Mutational series of a nanobody designed against an Enterobacterales toxin

The target is a toxin from Enterobacterales.

Target sequence: MPRYKLTDDAREDLREIRKYSLKQFGSVVTREYLHGMQVGMQRLAENRQMGSDNTEELGIQGLWCFPYMSHTIYYLLAPHGITVVGVLHQSRLPNILRWRGR

Starting nanobody, numbered sequentially along the chain: QVQLVESGGALVQPGGSLRLSCAASGFTSSNSFMRWYRQAPGKEREWVAGIITVVDITSYEDSVKGRFTISRDDARNTVYLQMNSLKPEDTAVYYCAKVEFGSGGTAYTYWGQGTQVTVSS

Predicted complex (target, then binder):
């Protein structure tokens, strides 16, 4: 069964989003936002081309993206499904992904 | 500029139904975190239902589960709340809201003006 995996950097991105969201919105909104994001990641694992190939924009081969509300999920195609390498605010340029381990 | 305009509130008898509309402008509702709230006289505003449109995930406060349904029409940039089996305790001003995360730790909730729903026996 296809599934998603998170890199350590992607896990840290989610921890930061959770921390910020709890402070600003409280637990109900935060659970909904992150639960929906988890569902989105699983759907991406099951239909990997639902997002957009972002290779040309960053020169990172095989990098895909999917807009989730105020954030963009960045992922690589993998035999198990997908590997999520970052979850960045939609206003950020994803240059930081070049410096993360592959 | 983000604007949310609710409509469809009315006076109905218990057991009746209403559909509320939230017309959105200044953003695309098909990739948005939209919510309905309500505020009864003398009470705090409370969450009713939410939708994360890009993944079509809905959620409901326990007292409305099975009676209310949140939905959307992307072509009209509109979110709906279908309210069935209405009870007097559903009487409130209903507000549409949009949740937005800002960069740098900022956050916003945009509110509509509200629409009055009255359920009287």
């Amino acid at each position: 069964m296809p599934r998603y995996k998170l890199t350590d950097d992607a896990r840290e991105d989610l921890r930061e989003i959770r921390k910020y969201s709890l402070k600003q919105f409280g637990s109900v909104v935060t659970r909904e936002y992150l639960h929906g994001m988890q569902v989105g990641m699983q759907r991406l694992a099951e239909n990997r081309q639902m997002g957009s190939d972002n290779t040309e924009e960053l020169g990172i081969q095989g990098l895909w993206c999917f807009p989730y509300m105020s954030h963009t999920i960045y992922y690589l195609l993998a035999p198990h499904g997908i590997t999520v390498v970052g979850v960045l605010h939609q206003s950020r340029l994803p240059n930081i992904l070049r410096w993360r381990g592959r | 500029q983000v604007q949310l305009v609710e409509s469809g509130g009315a006076l109905v008898q218990p057991g009746g139904s209403l559909r509320l509309s939230c017309a959105a402008s200044g953003f695309t509702s098909s990739n948005s975190f939209m919510r309905w709230y309500r505020q009864a006289p003398g009470k705090e505003r409370e969450w009713v239902a939410g939708i994360i449109t890009v993944v079509d995930i809905t959620s409901y406060e326990d007292s409305v589960k099975g009676r209310f349904t949140i939905s959307r029409d992307d072509a009209r940039n509109t979110v709906y709340l279908q309210m069935n089996s209405l009870k007097p305790e559903d009487t409130a001003v209903y507000y549409c809201a949009k949740v937005e995360f800002g960069s740098g730790g900022t956050a916003y909730t945009y509110w509509g003006q509200g629409t009055q729903v009255t359920v009287s026996s």

All structures and effects on binding are computed rather than measured, and may be mistaken.

The first candidate is Ser32Tyr/Val54Ser/Gly102Tyr. Val54 in CDR2 rests on target Phe66 and Tyr68, while Ser32 (CDR1) and Gly102 (CDR3) only graze target Met69 and His89, respectively. It ranks far lower than the starting design and has no reliable pose. Lost hydrophobic contact or crowding by the tyrosines could be responsible.

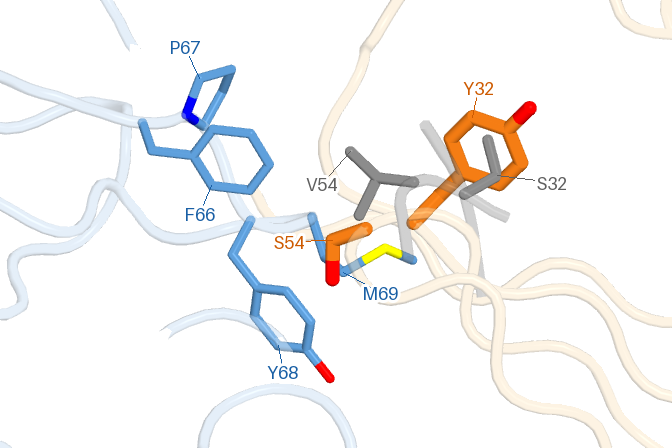
Val54Ser and Ser32Tyr overlaid on the earlier pose near target Phe66, Tyr68 and Met69, with old side chains gray, new ones orange and target residues blue. Only one of the repeated predictions is pictured each time, with dashes for its possible hydrogen bonds; a bond that most other predictions lack is treated as absent in the text.

Phe101Leu changes a CDR3 residue that nestles among target Tyr20, Ser21, Phe25, Tyr33, Ser70 and His71, with backbone hydrogen bonds to Ser70 and His89. The candidate is predicted to bind more weakly. Its placement is uncertain, but leucine probably fills this aromatic pocket less well than a ring does.

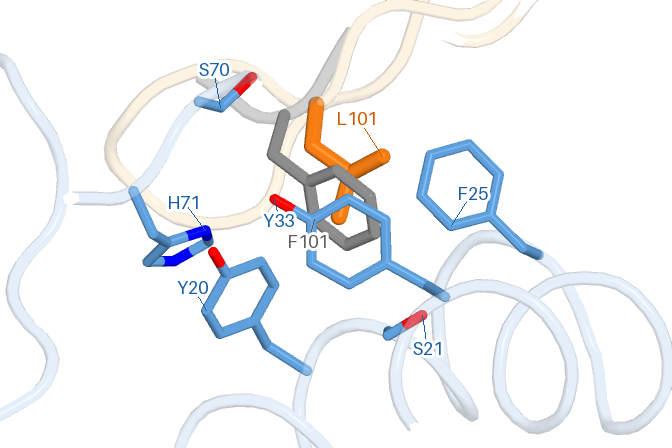
Phe101Leu among target Tyr20, Phe25, Tyr33 and His71.

In CDR2, Val54Trp/Ile57Gly replaces the valine on target Phe66 and Tyr68 and the isoleucine on target Val39. It ranks far lower, and no dependable pose emerges. Tryptophan may be too bulky, while glycine gives up a hydrophobic side chain.

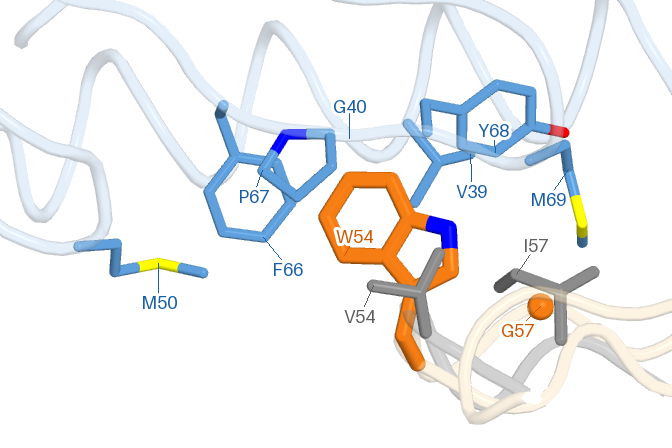
Val54Trp/Ile57Gly near target Val39, Phe66 and Tyr68.

Arg35Tyr/Glu100Thr alters the CDR1 arginine that forms a salt bridge with target Glu32, and a CDR3 glutamate that brushes target Phe25 and Ser70. Predicted binding is much weaker. The complex cannot be modelled with confidence, though losing the charge pair is a plausible cause.

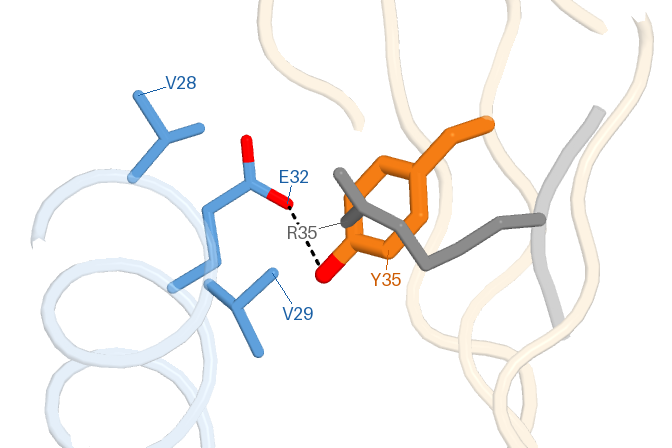
Arg35Tyr beside target Val28, Val29 and Glu32.

Ser103Tyr/Thr106Ile lies in CDR3, where Ser103 lightly touches target His89 and Ser91 and Thr106 has no lasting contact. This candidate ranks higher and becomes the running best. Tyr103 lies against target His89 and Arg92 and makes a backbone hydrogen bond to His89, whereas Ile106 finds no steady partner. The contacts point to the tyrosine, but neither mutation is tested alone.

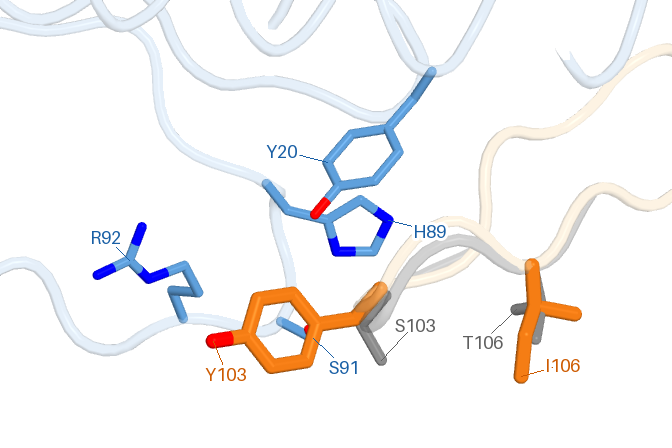
Ser103Tyr/Thr106Ile with target Tyr20, His89, Ser91 and Arg92.

Ala107Gly removes a CDR3 methyl group at a position that sits against target Gln24 and Phe25. The candidate is predicted to bind more tightly, and the mutation is kept. Gly107 only skims those residues, so its contacts do not explain the gain; glycine may let the loop settle more comfortably.

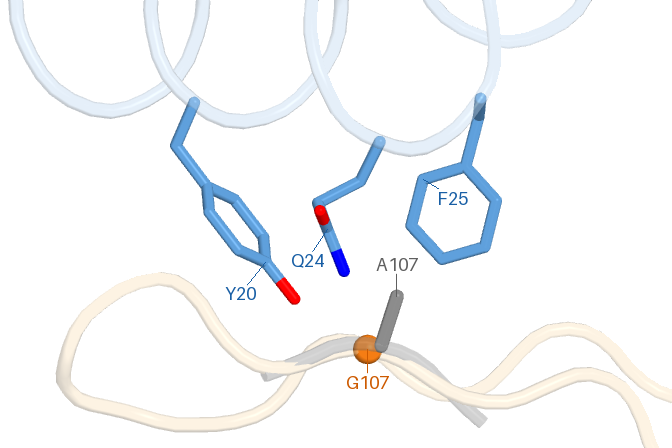
Ala107Gly near target Tyr20, Gln24 and Phe25.

In CDR1, Asn31Trp/Arg35Asp replaces an asparagine hydrogen-bonded to the backbone of target Met69 and the arginine paired with target Glu32. It ranks far below the running best, without a reliable pose. Aspartate would be expected to repel Glu32, and tryptophan may not fit where asparagine does.

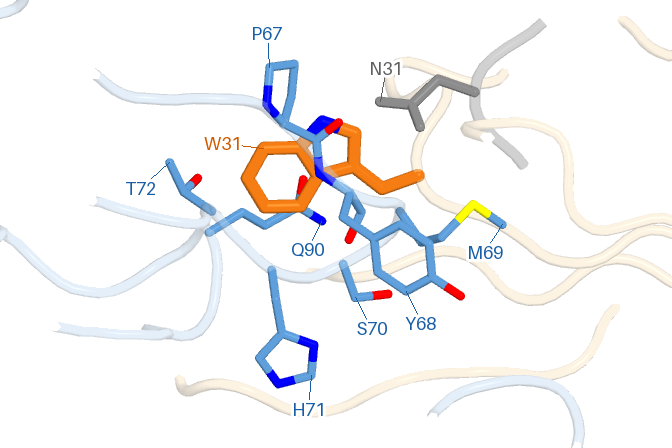
Asn31Trp overlaid on the earlier pose near target Tyr68, Met69 and Ser70.

Next comes Val55Ser/Ile57Phe in CDR2. Val55 contacts target Gly36 and Tyr68 and has a backbone hydrogen bond to target Arg43, while Ile57 meets target Val39. The candidate is predicted to bind much more weakly. Ser55 retains only the backbone bond, Phe57 trades Val39 for target Glu32, His35 and Gly36, and binder Ile52 gains target Tyr33. The new contacts apparently fail to offset the lost hydrophobic packing.

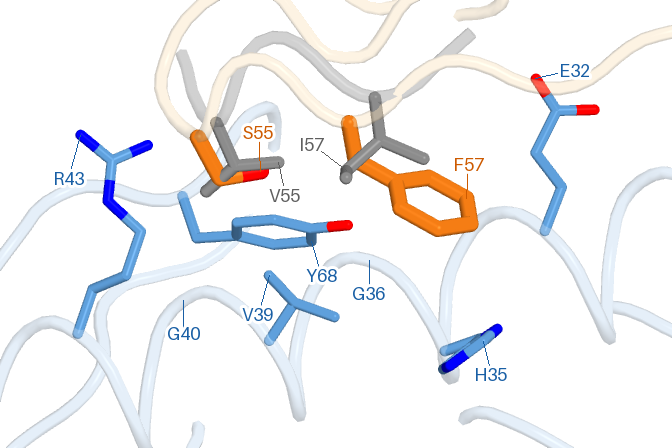
Val55Ser/Ile57Phe with target His35, Gly36, Val39, Arg43 and Tyr68.

Ile57Tyr/Tyr103Ser changes the same isoleucine on target Val39 and reverts the tyrosine lying on target His89 and Arg92. It ranks higher, and both mutations are carried forward. Tyr57 keeps Val39, extends along the target helix over Glu32, His35 and Gly36, and hydrogen-bonds to His35. Ser103 returns to marginal contact, so the broader reach of Tyr57 is the likelier explanation, although it is not isolated.

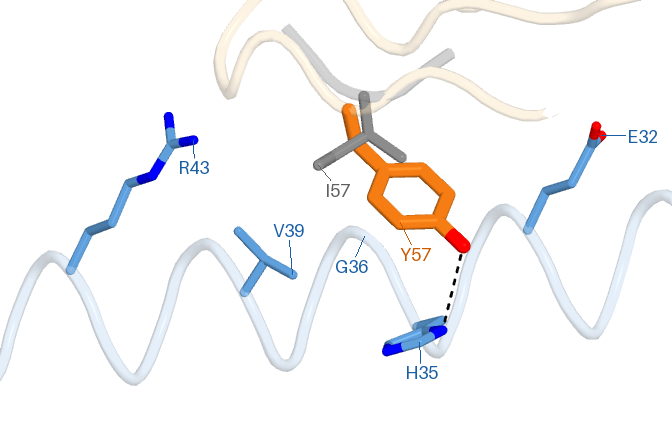
Ile57Tyr beside target Glu32, His35, Gly36 and Val39.

Phe33Leu/Val99Ile involves the CDR1 ring that covers target Val29, Glu32 and Tyr33, and the CDR3 valine on target Phe25. Weaker binding is predicted. Leu33 contacts only target Met69, Ile99 stays on Phe25, and target Glu32 loses binder Trp47 while gaining binder Ile52. Leucine probably covers the helix less well, though isoleucine may share the cost.

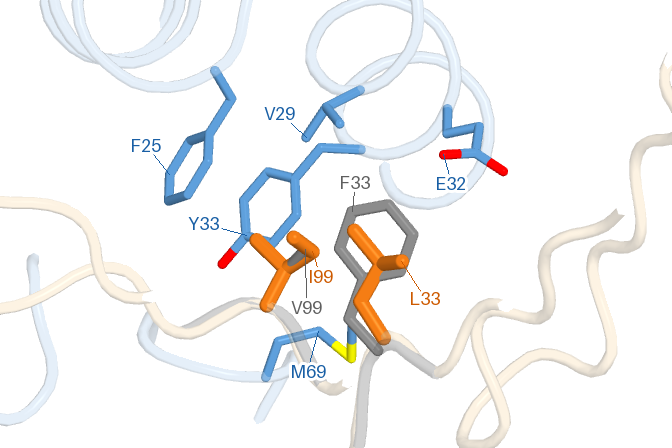
Phe33Leu/Val99Ile with target Phe25, Val29, Glu32, Tyr33 and Met69.

Val54Asn/Phe101Tyr modifies the valine on target Phe66 and Tyr68 and the ring in the aromatic pocket. The ranking is essentially unchanged, and the running best stands. Tyr101 keeps the pocket contacts and adds a hydrogen bond to target Ser21. Asn54 now touches target Met69 and bonds to the backbone of target Pro67. Both mutations may be tolerated, or their effects may cancel.

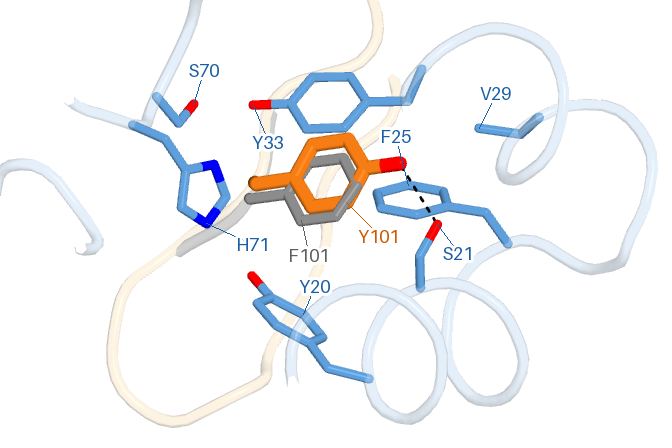
Phe101Tyr among target Tyr20, Ser21, Phe25, Tyr33 and His71.

Val54Trp/Tyr57Phe/Tyr108Phe changes that valine again, along with the tyrosine bonded to target His35 and a CDR3 tyrosine that grazes target Phe25. This candidate ranks far lower. Trp54 contacts target Gly40, Met50 and Phe66, and binder Val55 leaves target Gly36 and Tyr68 to lean on Arg43. Phe57 lacks the hydrogen bond and loses target Gly36 and Val39, while Phe108 remains peripheral. Together these changes suggest a displaced CDR2.

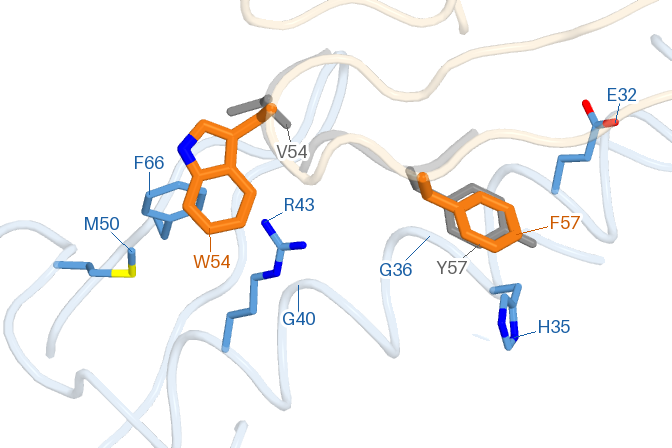
Val54Trp and Tyr57Phe with target Glu32, His35, Gly40, Met50 and Phe66.

Phe33Trp/Glu100Met enlarges the ring on target Val29, Glu32 and Tyr33 and replaces the glutamate near target Phe25 and Ser70. Binding is predicted to be much weaker. Trp33 adds target Met69 and a hydrogen bond to Glu32, and Met100 stays marginal. However, binder Trp47 and Ser59 lose their packing and hydrogen bond, respectively, with Glu32, and binder Val55 loses target Gly36. The larger ring may gain contacts at its neighbours' expense.

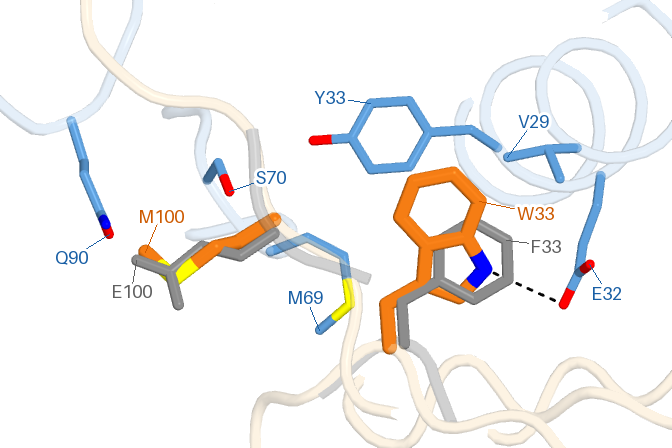
Phe33Trp/Glu100Met near target Val29, Glu32, Tyr33, Met69 and Ser70.

In Ser29Leu/Val99Leu/Ser103Pro, the original Ser29 in CDR1 has no steady partner, Val99 rests on target Phe25, and Ser103 brushes target His89 and Ser91. The candidate is predicted to bind more tightly and becomes the running best. Leu99 spans target Phe25 and Val29, Pro103 sits against His89, and Leu29 still makes no lasting contact. CDR3 loses backbone hydrogen bonds from Gly102 and Ile106 to target Tyr20 and from Gly105 to target Gln24. Better packing and a stiffer loop may outweigh these losses, but the mutations cannot be credited separately.

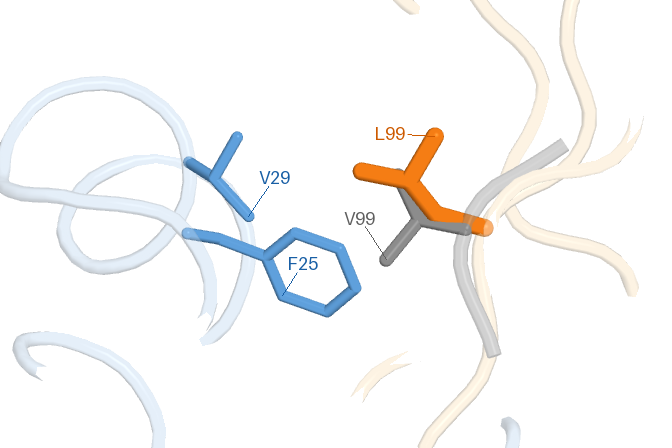
Val99Leu beside target Phe25 and Val29.

Val54Trp is then tested alone, with the valine now touching target Phe66, Tyr68 and Met69. It ranks far lower. Tryptophan again turns to target Gly40, Met50 and Phe66, while binder Val55 loses target Tyr68 and binder Tyr57 loses target Gly36. Despite some new contacts elsewhere, bulk here seems sufficient to unseat CDR2.

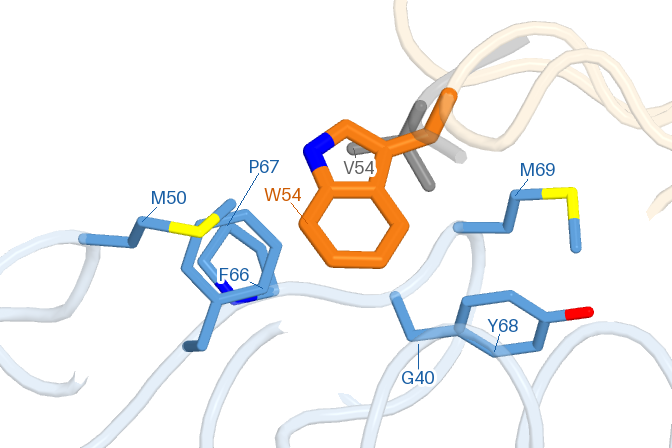
Val54Trp among target Gly40, Met50, Phe66, Tyr68 and Met69.

Gly50Asn adds a side chain in CDR2, where glycine scarcely reaches target Glu32. The candidate is predicted to bind more weakly. Asn50 presses on Glu32, but binder Phe33 and Trp47 lose that residue and binder Val55 loses target Gly36. Glycine probably leaves room that these neighbours need.

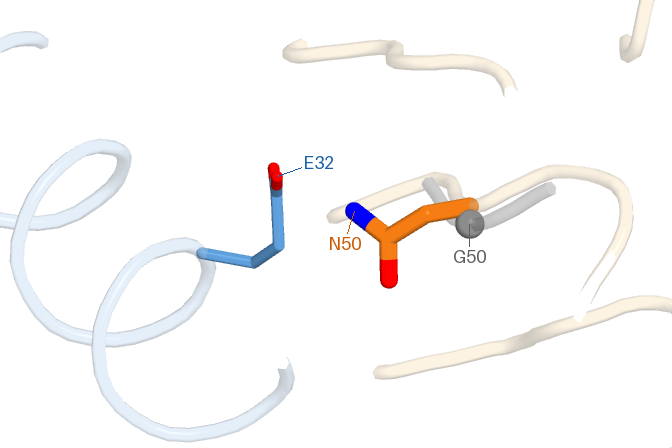
Gly50Asn beside target Glu32.

The best design overall carries Ser29Leu/Ile57Tyr/Val99Leu/Ser103Pro/Thr106Ile/Ala107Gly. It ranks far higher than the starting design, and its interface is predicted with confidence.

Its sequence is: QVQLVESGGALVQPGGSLRLSCAASGFTLSNSFMRWYRQAPGKEREWVAGIITVVDYTSYEDSVKGRFTISRDDARNTVYLQMNSLKPEDTAVYYCAKLEFGPGGIGYTYWGQGTQVTVSS

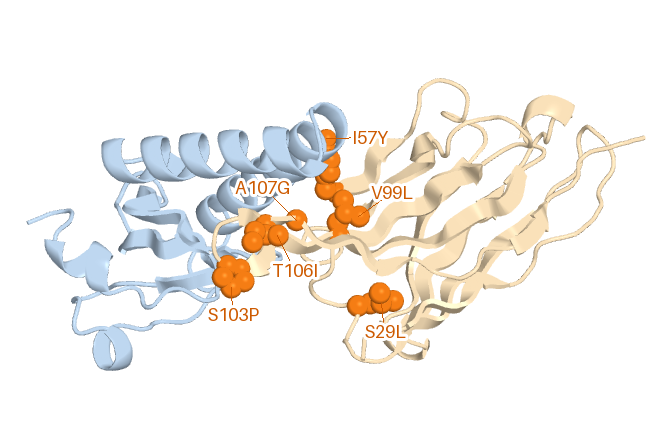
The whole final complex, with the target pale blue, the binder pale orange and side chains that differ from the start as orange spheres.

The predictions favor an aromatic ring at binder position 101, in the pocket lined by target Tyr20, Phe25, Tyr33 and His71. Around target Glu32 they favor the positive charge of binder Arg35, a hydrogen bond from Ser59, and packing by Phe33 and framework Trp47. In CDR2, compact hydrophobic residues at 52, 54 and 55 suit the surface around target Tyr68, although asparagine at 54 is tolerated alongside Tyr101. Binder Tyr57 offers both a ring for the target helix and a hydroxyl for its His35. The preferred CDR3 has glycine at 107 and, as part of a combined change, leucine at 99 and proline at 103.

The clearest things to avoid in the binder are tryptophan at 54, asparagine at 50 and leucine at 101, each of which ranks lower alone. Combined mutations also argue against removing the charge at 35, resizing the side chain at 33, or placing serine at 55 or phenylalanine or glycine at 57. In these models, a larger side chain tends to help when it adds contact without dislodging its neighbours' packing.